# A nanobody against 7,8-dihydroneopterin aldolase

Target, 7,8-dihydroneopterin aldolase: MDAIIIEGLKVETVIGCFNWERQIIQPLMLDLTIHNDLSRAAESDKLEDTLNYAQICELSAQAIQQAKPELIEHAANLVLQCLFETFPSIEKITITIRKPAIIAEANAVGIRLERTRNNFCARPSE

Starting nanobody: QVQLQESGGGLVQPGGSLRLSCAASGDISSAYFVGWYRQAPGHQRELVAVKGRSGNAYYTESVKGRFTISRDNARKMVYLQMNSLKPEDTAVYYCNAIGLRDYHSGGYVEDYWGQGTQVTVSS

The two are predicted to dock like this:
Amino acid sequence: MDAIIIEGLKVETVIGCFNWERQIIQPLMLDLTIHNDLSRAAESDKLEDTLNYAQICELSAQAIQQAKPELIEHAANLVLQCLFETFPSIEKITITIRKPAIIAEANAVGIRLERTRNNFCARPSE
Amino acid sequence: QVQLQESGGGLVQPGGSLRLSCAASGDISSAYFVGWYRQAPGHQRELVAVKGRSGNAYYTESVKGRFTISRDNARKMVYLQMNSLKPEDTAVYYCNAIGLRDYHSGGYVEDYWGQGTQVTVSS
């Protein structure tokens, strides 16, 4: 299945539920696998036949930064919602978000969500 | 219940040093985070430093490289070594301890705060 891969997207944001976390900017590291038919762009060599990768990165970052979520699960859901609503041709997204940990023994904690358009149960918010 | 009491504040010249101490009246050895905050008149209480149990620490940018947080769980003490003090460091400094484990697990966090100690840096 064709996919656009974005690895190591750094999103600097307020994240977490503790008072000290609400006062600082922390880097989230995002990996996205975006399943989309790439056959037309692969044949045509035309930018209009594929998705704007820079726009995907920017929208993903903004969705998190504007919400300042407490949970990384929610951060992931916001990105999923934004991308499915903005790009109708996307069929499935796998997102991994890693948050650096001050907690002992771990460099980071993270989550991975995988959603098809149908499983997300998303209808565009009006 | 844990009570925290700060000491070591005072008046100091720019460029000077102070060491703040925070004594706990109960057991904070299980606290996941310890920290120092400060509040200047007319400003919100702001984070200065936070330290986990692993020895990792975060410092707000304005104090990074000048301040060092440390904790002694055996003695139930938290410290803030403040070097190269500047007039903008003038504030009431508060000790904080946070337990991540909450009985209800629904995000309830036990916060413990000291009463504060005044630090004044005057030219």
């Amino acid at each position: 299945m064709d996919a656009i891969i974005i690895e190591g997207l750094k999103v600097e944001t307020v994240i977490g539920c503790f008072n000290w976390e609400r006062q600082i900017i922390q880097p989230l590291m995002l990996d996205l696998t975006i399943h989309n038919d790439l056959s037309r762009a692969a044949e045509s060599d035309k930018l209009e036949d594929t998705l704007n990768y820079a726009q995907i990165c920017e929208l993903s970052a903004q969705a998190i930064q504007q919400a300042k979520p407490e949970l990384i699960e929610h951060a992931a859901n916001l990105v999923l919602q934004c991308l499915f609503e903005t790009f109708p041709s996307i069929e499935k997204i796998t997102i991994t978000i890693r948050k650096p940990a001050i907690i002992a023994e771990a460099n980071a904690v993270g989550i991975r969500l995988e959603r098809t358009r149908n499983n997300f149960c998303a209808r565009p918010s009006e | 219940q844990v009570q925290l009491q700060e000491s070591g504040g005072g008046l100091v010249q720019p460029g000077g040093s102070l060491r703040l101490s925070c004594a706990a009246s109960g057991d904070i050895s299980s606290a996941y985070f310890v920290g120092w905050y400060r509040q200047a008149p007319g400003h919100q209480r702001e984070l200065v430093a936070v330290k986990g149990r692993s020895g990792n620490a975060y410092y707000t940018e304005s104090v990074k490289g000048r301040f060092t947080i440390s904790r002694d769980n055996a003695r139930k003490m938290v410290y803030l070594q403040m070097n190269s003090l500047k007039p903008e460091d003038t504030a009431v400094y508060y000790c904080n301890a946070i337990g991540l484990r909450d009985y209800h697990s629904g995000g309830y966090v036990e916060d413990y705060w000291g009463q504060g100690t005044q630090v004044t840096v005057s030219s």

The site on the target comprises helical Asn19, Trp20 and Gln23, with loop residues Cys17, Phe18, Ile24, Ile102, Ile103 and Glu105. Numbering is sequential along each chain and follows no antibody scheme. All structures and outcomes here are computed, not measured.

Each variant mutates the parent sequence, the best binder so far. The starting nanobody has no reliably modelled binding mode.

## Variant 1

Carrying Y32N/Y58V/I98E, the binder is predicted to bind far better than the parent sequence. A defined complex appears, with Asn32 in CDR1 against target Phe18 and Val58 in CDR2 against target Ile102 and Ile103. Glu98 in CDR3 touches target Phe18 and hydrogen-bonds to the side chain and backbone of Asn19. Its carboxylate plausibly supplies an anchor that isoleucine cannot, though credit is shared. All three mutations are carried forward.

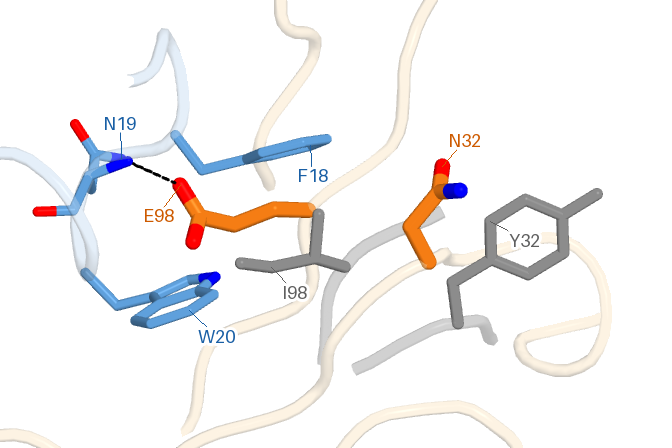
I98E and Y32N near target Phe18, Asn19 and Trp20, with old side chains gray, new ones orange and target residues blue. These views use one predicted model apiece and draw its polar contacts as dashes; a bond that most other predictions lack is treated as absent in the text.

## Variant 2

The predicted effect of N32V/F33V/K51I/V58W on binding is neutral. Binder Val32 still meets target Phe18, but shrinking Phe33 forfeits its contact with that ring, and Ile51 makes no lasting contact. Trp58 trades target Ile103 for Trp20 and Ile24. Hydrogen bonds form from binder Asn56 and Glu98 but vanish from framework Tyr37, Arg45 and Leu47. Gains and losses apparently cancel, and the parent stays.

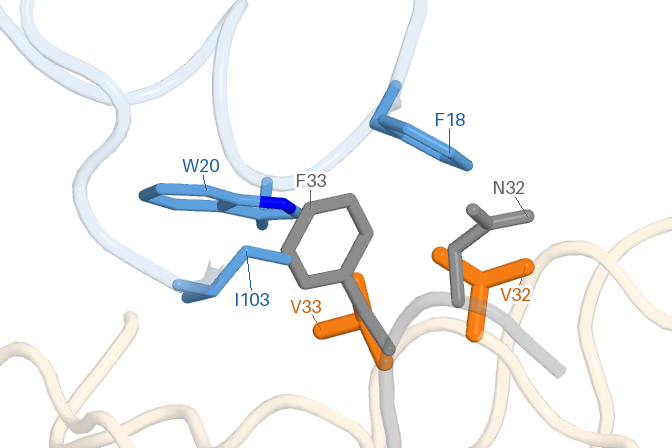
F33V and N32V beside target Phe18, Trp20 and Ile103.

## Variant 3

With N56F/H104G/V109I/D111N in place, the binder is predicted to outperform the parent sequence. Where Asn56 only grazed the target, Phe56 rests on its Trp20 and Ile102, probably covering more nonpolar surface. Binder Ile109 keeps valine's partners, Cys17 and Phe18, while position 104 remains out of contact. Asn111 loses aspartate's hydrogen bond to target Asn19. Binder Tyr37 now bonds to that side chain, and Glu98 gives it up while gaining the backbone of target Trp20. This becomes the parent.

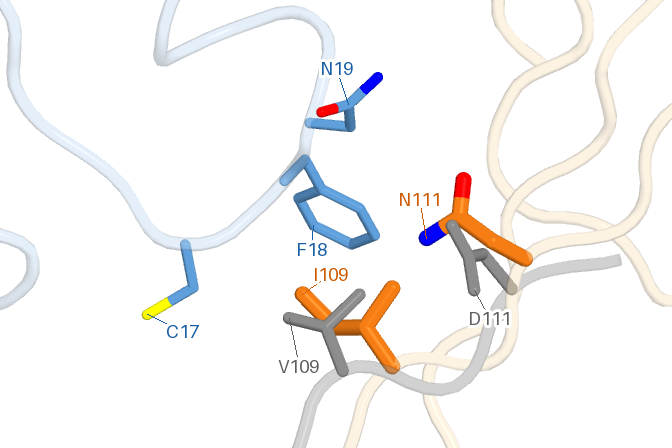
V109I and D111N beside target Cys17, Phe18 and Asn19.

## Variant 4

Introducing S29A/N32D/V58L/N111S leaves predicted affinity essentially unchanged. Binder Ala29 is out of contact, Asp32 still meets target Phe18, and Leu58 settles against target Ile24. Ser111 and Glu98 gain hydrogen bonds to target Asn19 as Tyr37 loses one, suggesting that this amide accepts different partners. The parent is retained.

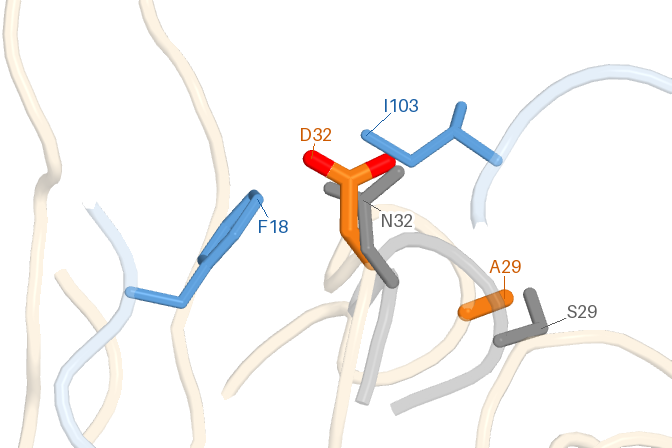
N32D and S29A, with target Phe18 and Ile103.

## Variant 5

Under N32E/F33L/F56Y, the interface is expected to become much weaker. No reliable complex remains. In the parent, binder Asn32 touches target Phe18, Phe33 spans Phe18, Trp20, Ile102 and Ile103, and Phe56 covers Trp20 and Ile102. Losing the central ring may matter, but so may the added charge and hydroxyl.

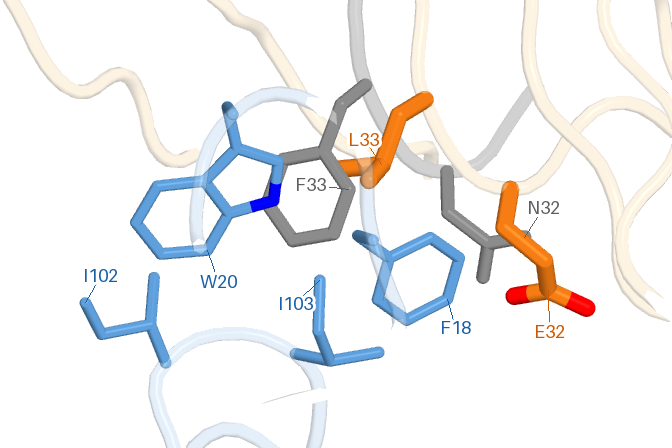
F33L and N32E near target Phe18, Trp20, Ile102 and Ile103.

## Variant 6

By the model's reckoning, F33L/V50T/L100N/N111T is a far weaker binder than the parent sequence. Again no binding mode is resolved. Besides removing the Phe33 ring, it puts a hydroxyl where binder Val50 met target Trp20, a potential desolvation cost. Binder Leu100 and Asn111 had only marginal contacts to lose.

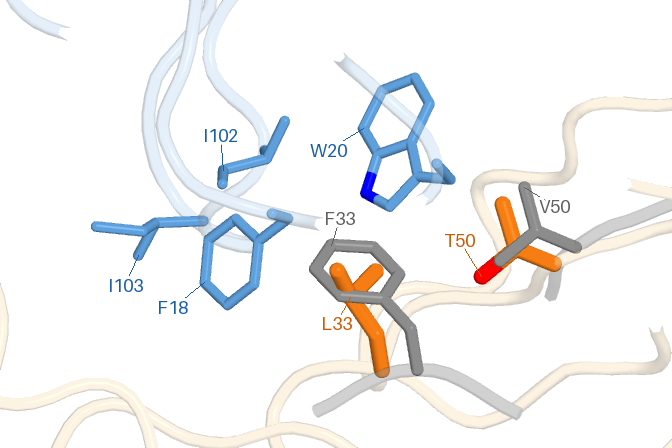
F33L and V50T near target Phe18, Trp20, Ile102 and Ile103.

## Variant 7

Carrying F33L/V50L/F56N/I109V, the binder is predicted to bind far worse than the parent sequence. It has no dependable placement. Asn56 and Val109 both worked in the first variant's modelled complex, so suspicion falls on Leu33 and Leu50, which reshape the surface facing target Trp20.

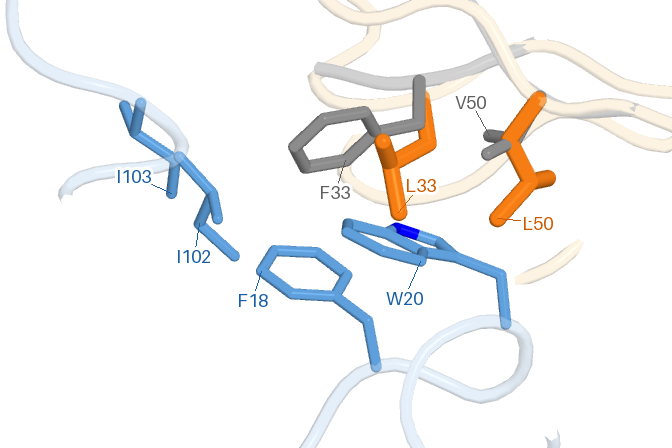
F33L and V50L laid onto the parent's pose, near target Phe18, Trp20, Ile102 and Ile103.

## Variant 8

The predicted effect of F56I/E98Y/I109Y is strongly detrimental. The complex is unresolved even with binder Phe33 intact. Tyr98 removes the carboxylate that bonded to the backbone of target Asn19 and Trp20, Tyr109 may crowd target Cys17 and Phe18, and Ile56 gives up an aromatic contact.

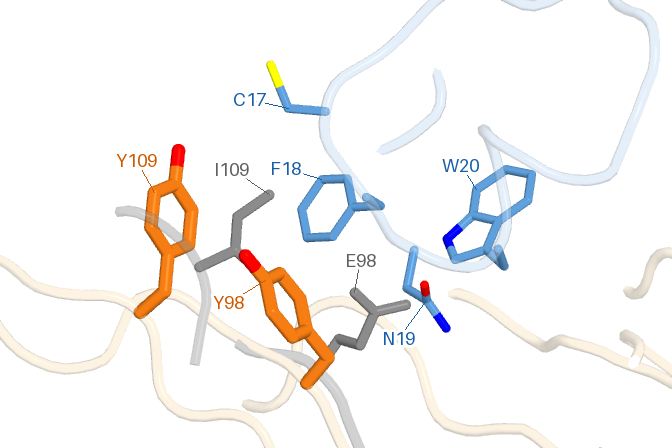
I109Y and E98Y laid onto the parent's pose, near target Cys17, Phe18, Asn19 and Trp20.

## Variant 9

With S29A/G99V/D102T/G107N in place, the binder is predicted to outperform the parent sequence. None of these binder positions touches the target steadily, before or after, so contacts do not explain the gain. Replacing two glycines might restrain CDR3 in a useful shape. This becomes the parent.

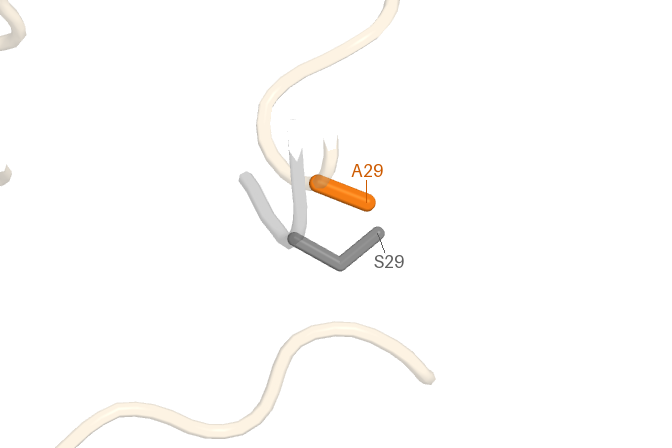
S29A, with no target residue close enough to be drawn.

## Variant 10

Introducing N32T/F33W/E98F sharply decreases predicted affinity. No credible complex forms. Binder Phe98 has no side-chain group to replace glutamate's hydrogen bonds, and Trp33 may be too large for the space beside target Phe18, Trp20 and Ile102. Thr32's part cannot be separated.

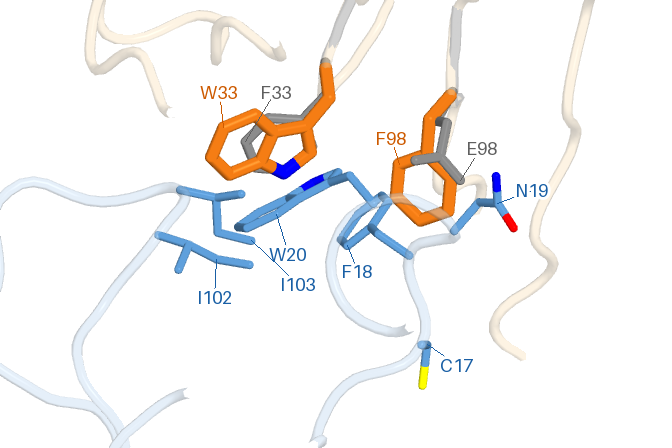
F33W and E98F laid onto the parent's pose, near target Phe18, Asn19, Trp20 and Ile102.

## Variant 11

Under G55D/V58L/I109V, the interface is expected to be neither stronger nor weaker. Binder Asp55 stays clear of the target, Leu58 keeps target Ile24, and Val109 keeps Cys17 and Phe18. Binder Leu100 also reaches target Phe18. These modest aliphatic exchanges seem tolerated, and the parent stays.

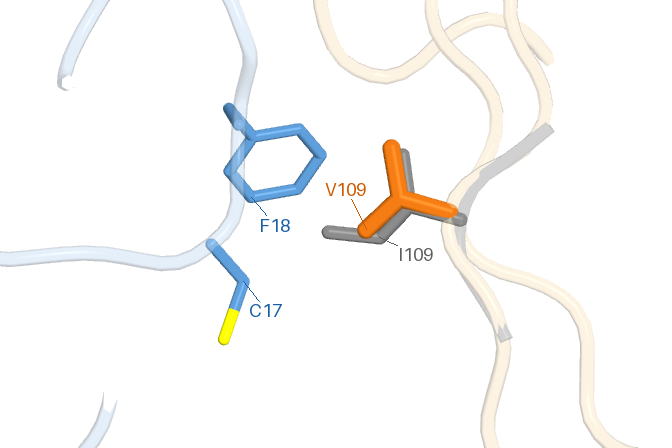
I109V beside target Cys17 and Phe18.

## Variant 12

By the model's reckoning, F56M/V58L/E98R/I109P is a far weaker binder than the parent sequence. Its placement is uncertain. Binder Arg98 replaces a hydrogen-bond acceptor with a donor, probably a poor match for the target backbone at Asn19 and Trp20. Pro109 may distort CDR3 and Met56 loses a ring, whereas Leu58 was tolerated earlier.

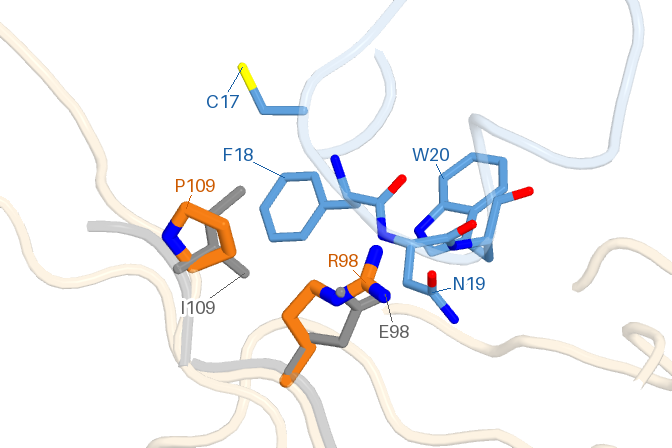
E98R and I109P laid onto the parent's pose, near target Cys17, Phe18, Asn19 and Trp20.

## Variant 13

Carrying N32W/V58I/I109F, the binder is predicted to bind far worse than the parent sequence. Contacts persist: binder Trp32 adds target Ile103 to Phe18, Ile58 shifts from target Ile24 to Trp20, and Phe109 keeps Cys17 and Phe18. These do not explain the drop, although two larger rings around target Phe18 may strain the fit.

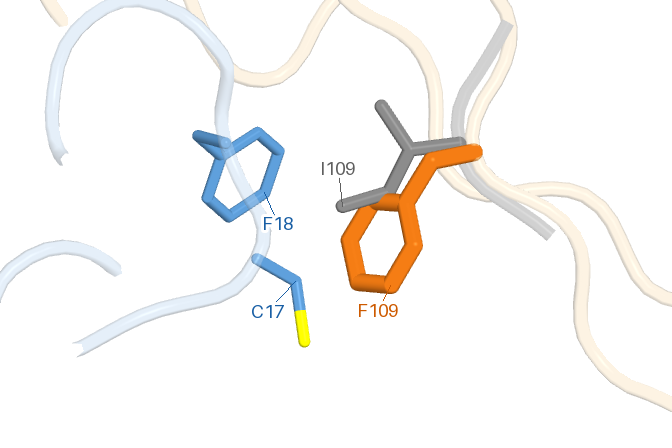
I109F beside target Cys17 and Phe18.

## Variant 14

The predicted effect of N32D/G55T/Y103R/I109V is neutral. Binder Asp32 and Val109 preserve their positions' contacts around target Phe18, which Leu100 joins. Binder Thr55 and Arg103 lie outside the interface, likely explaining their tolerance. The parent stays.

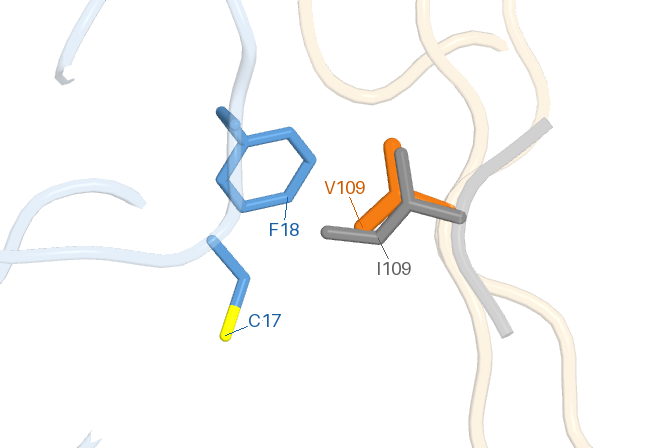
I109V with target Cys17 and Phe18.

## Variant 15

With I28F/S54G/Y103R/I109V in place, the binder is predicted to match the parent sequence. Binder Phe28 and Arg103 make no lasting contact, and Gly54 gives up only a glancing touch on target Glu105. Val109 and Leu100 again meet target Phe18. The parent is kept.

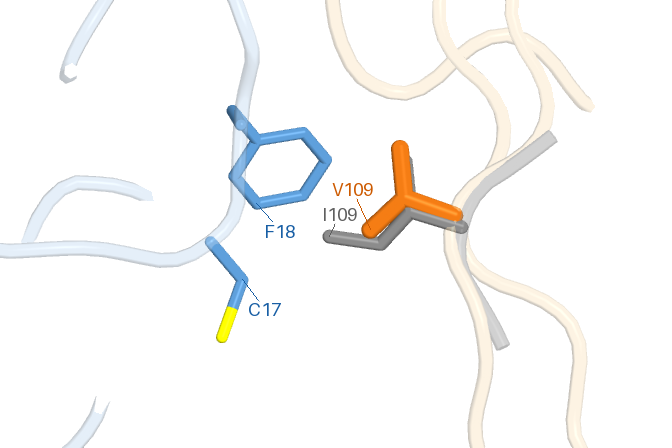
I109V next to target Cys17 and Phe18.

## Variant 16

Introducing F33I/F56Y/V58I decreases predicted affinity. Binder Ile33 keeps target Phe18 and Trp20 but trades Ile102 for Ile103. Tyr56 loses target Trp20, while Ile58 adds Trp20 and Ile102. Framework Arg45 loses its backbone hydrogen bond to target Gln23. Aliphatic contacts may not fully replace the lost aromatic packing.

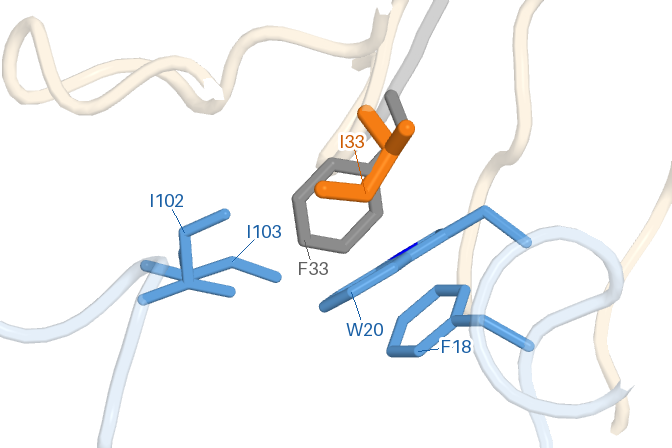
F33I beside target Phe18, Trp20, Ile102 and Ile103.

## Variant 17

Under F33L/E98D/I109M, the interface is expected to become much weaker. No binding mode is resolved. Binder Asp98 keeps the charge but may be too short to reach the target backbone. Leu33, common to earlier large losses, and the flexible Met109 prevent a clean attribution.

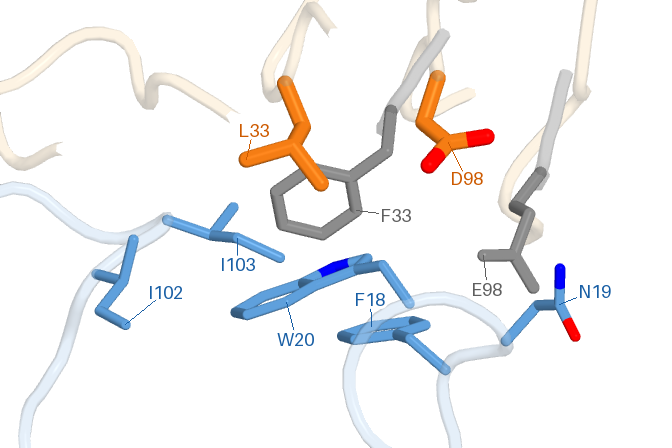
F33L and E98D near target Phe18, Asn19, Trp20, Ile102 and Ile103.

## Variant 18

By the model's reckoning, F33M/S54R/E98L/N111R is a far weaker binder than the parent sequence. No reliable complex emerges. Binder Met33 lacks the ring and Leu98 the carboxylate, probably undermining packing and hydrogen bonding together. The two arginines replace residues that only brushed target Glu105 and Asn19.

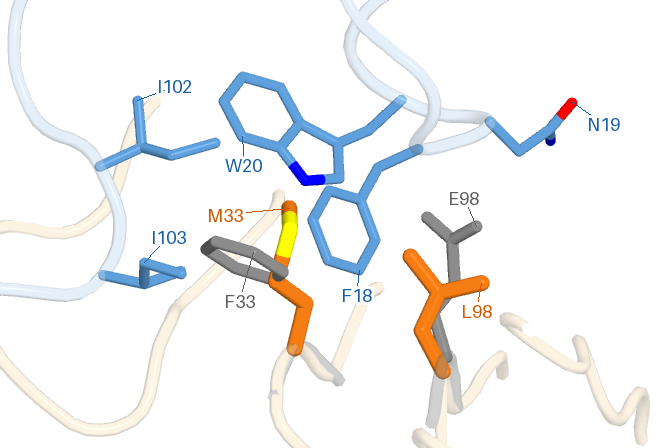
F33M and E98L laid onto the parent's pose, near target Phe18, Asn19, Trp20, Ile102 and Ile103.

## What the target wants

The best design is variant 9, which also carries the mutations of variants 1 and 3. It is predicted to bind far better than the start, with moderate confidence in its interface.

Final sequence: QVQLQESGGGLVQPGGSLRLSCAASGDIASANFVGWYRQAPGHQRELVAVKGRSGFAVYTESVKGRFTISRDNARKMVYLQMNSLKPEDTAVYYCNAEVLRTYGSGNYIENYWGQGTQVTVSS

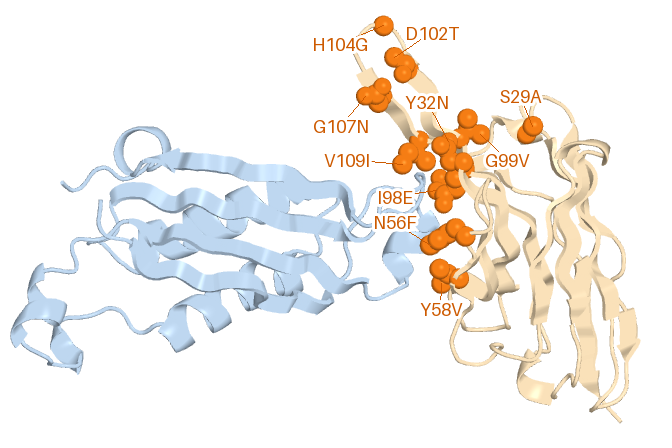
The final complex, with the target pale blue, the binder pale orange and side chains that differ from the start as orange spheres.

The predictions favor a nonpolar surface around target Phe18 and Trp20, anchored by hydrogen bonds. Binder Glu98 engages the backbone of target Asn19 and Trp20, and every variant replacing it loses a defined complex. Framework Tyr37 bonds to target Asn19 and Trp20, while the backbones of Arg45 and Leu47 hold target Gln23.

For packing, they favor binder Phe33 and Phe56 against target Trp20 and Ile102, Val50 against Trp20, valine or leucine at 58 against Ile24, and isoleucine or valine at 109 against Cys17 and Phe18. Binder position 32 accepts asparagine, aspartate or valine.

They argue against replacing Glu98, placing leucine at 33, or adding large rings at 32 and 109. Phe33 is the safest choice, although valine appears in one neutral variant. Because no mutation is tested alone, each preference remains an inference.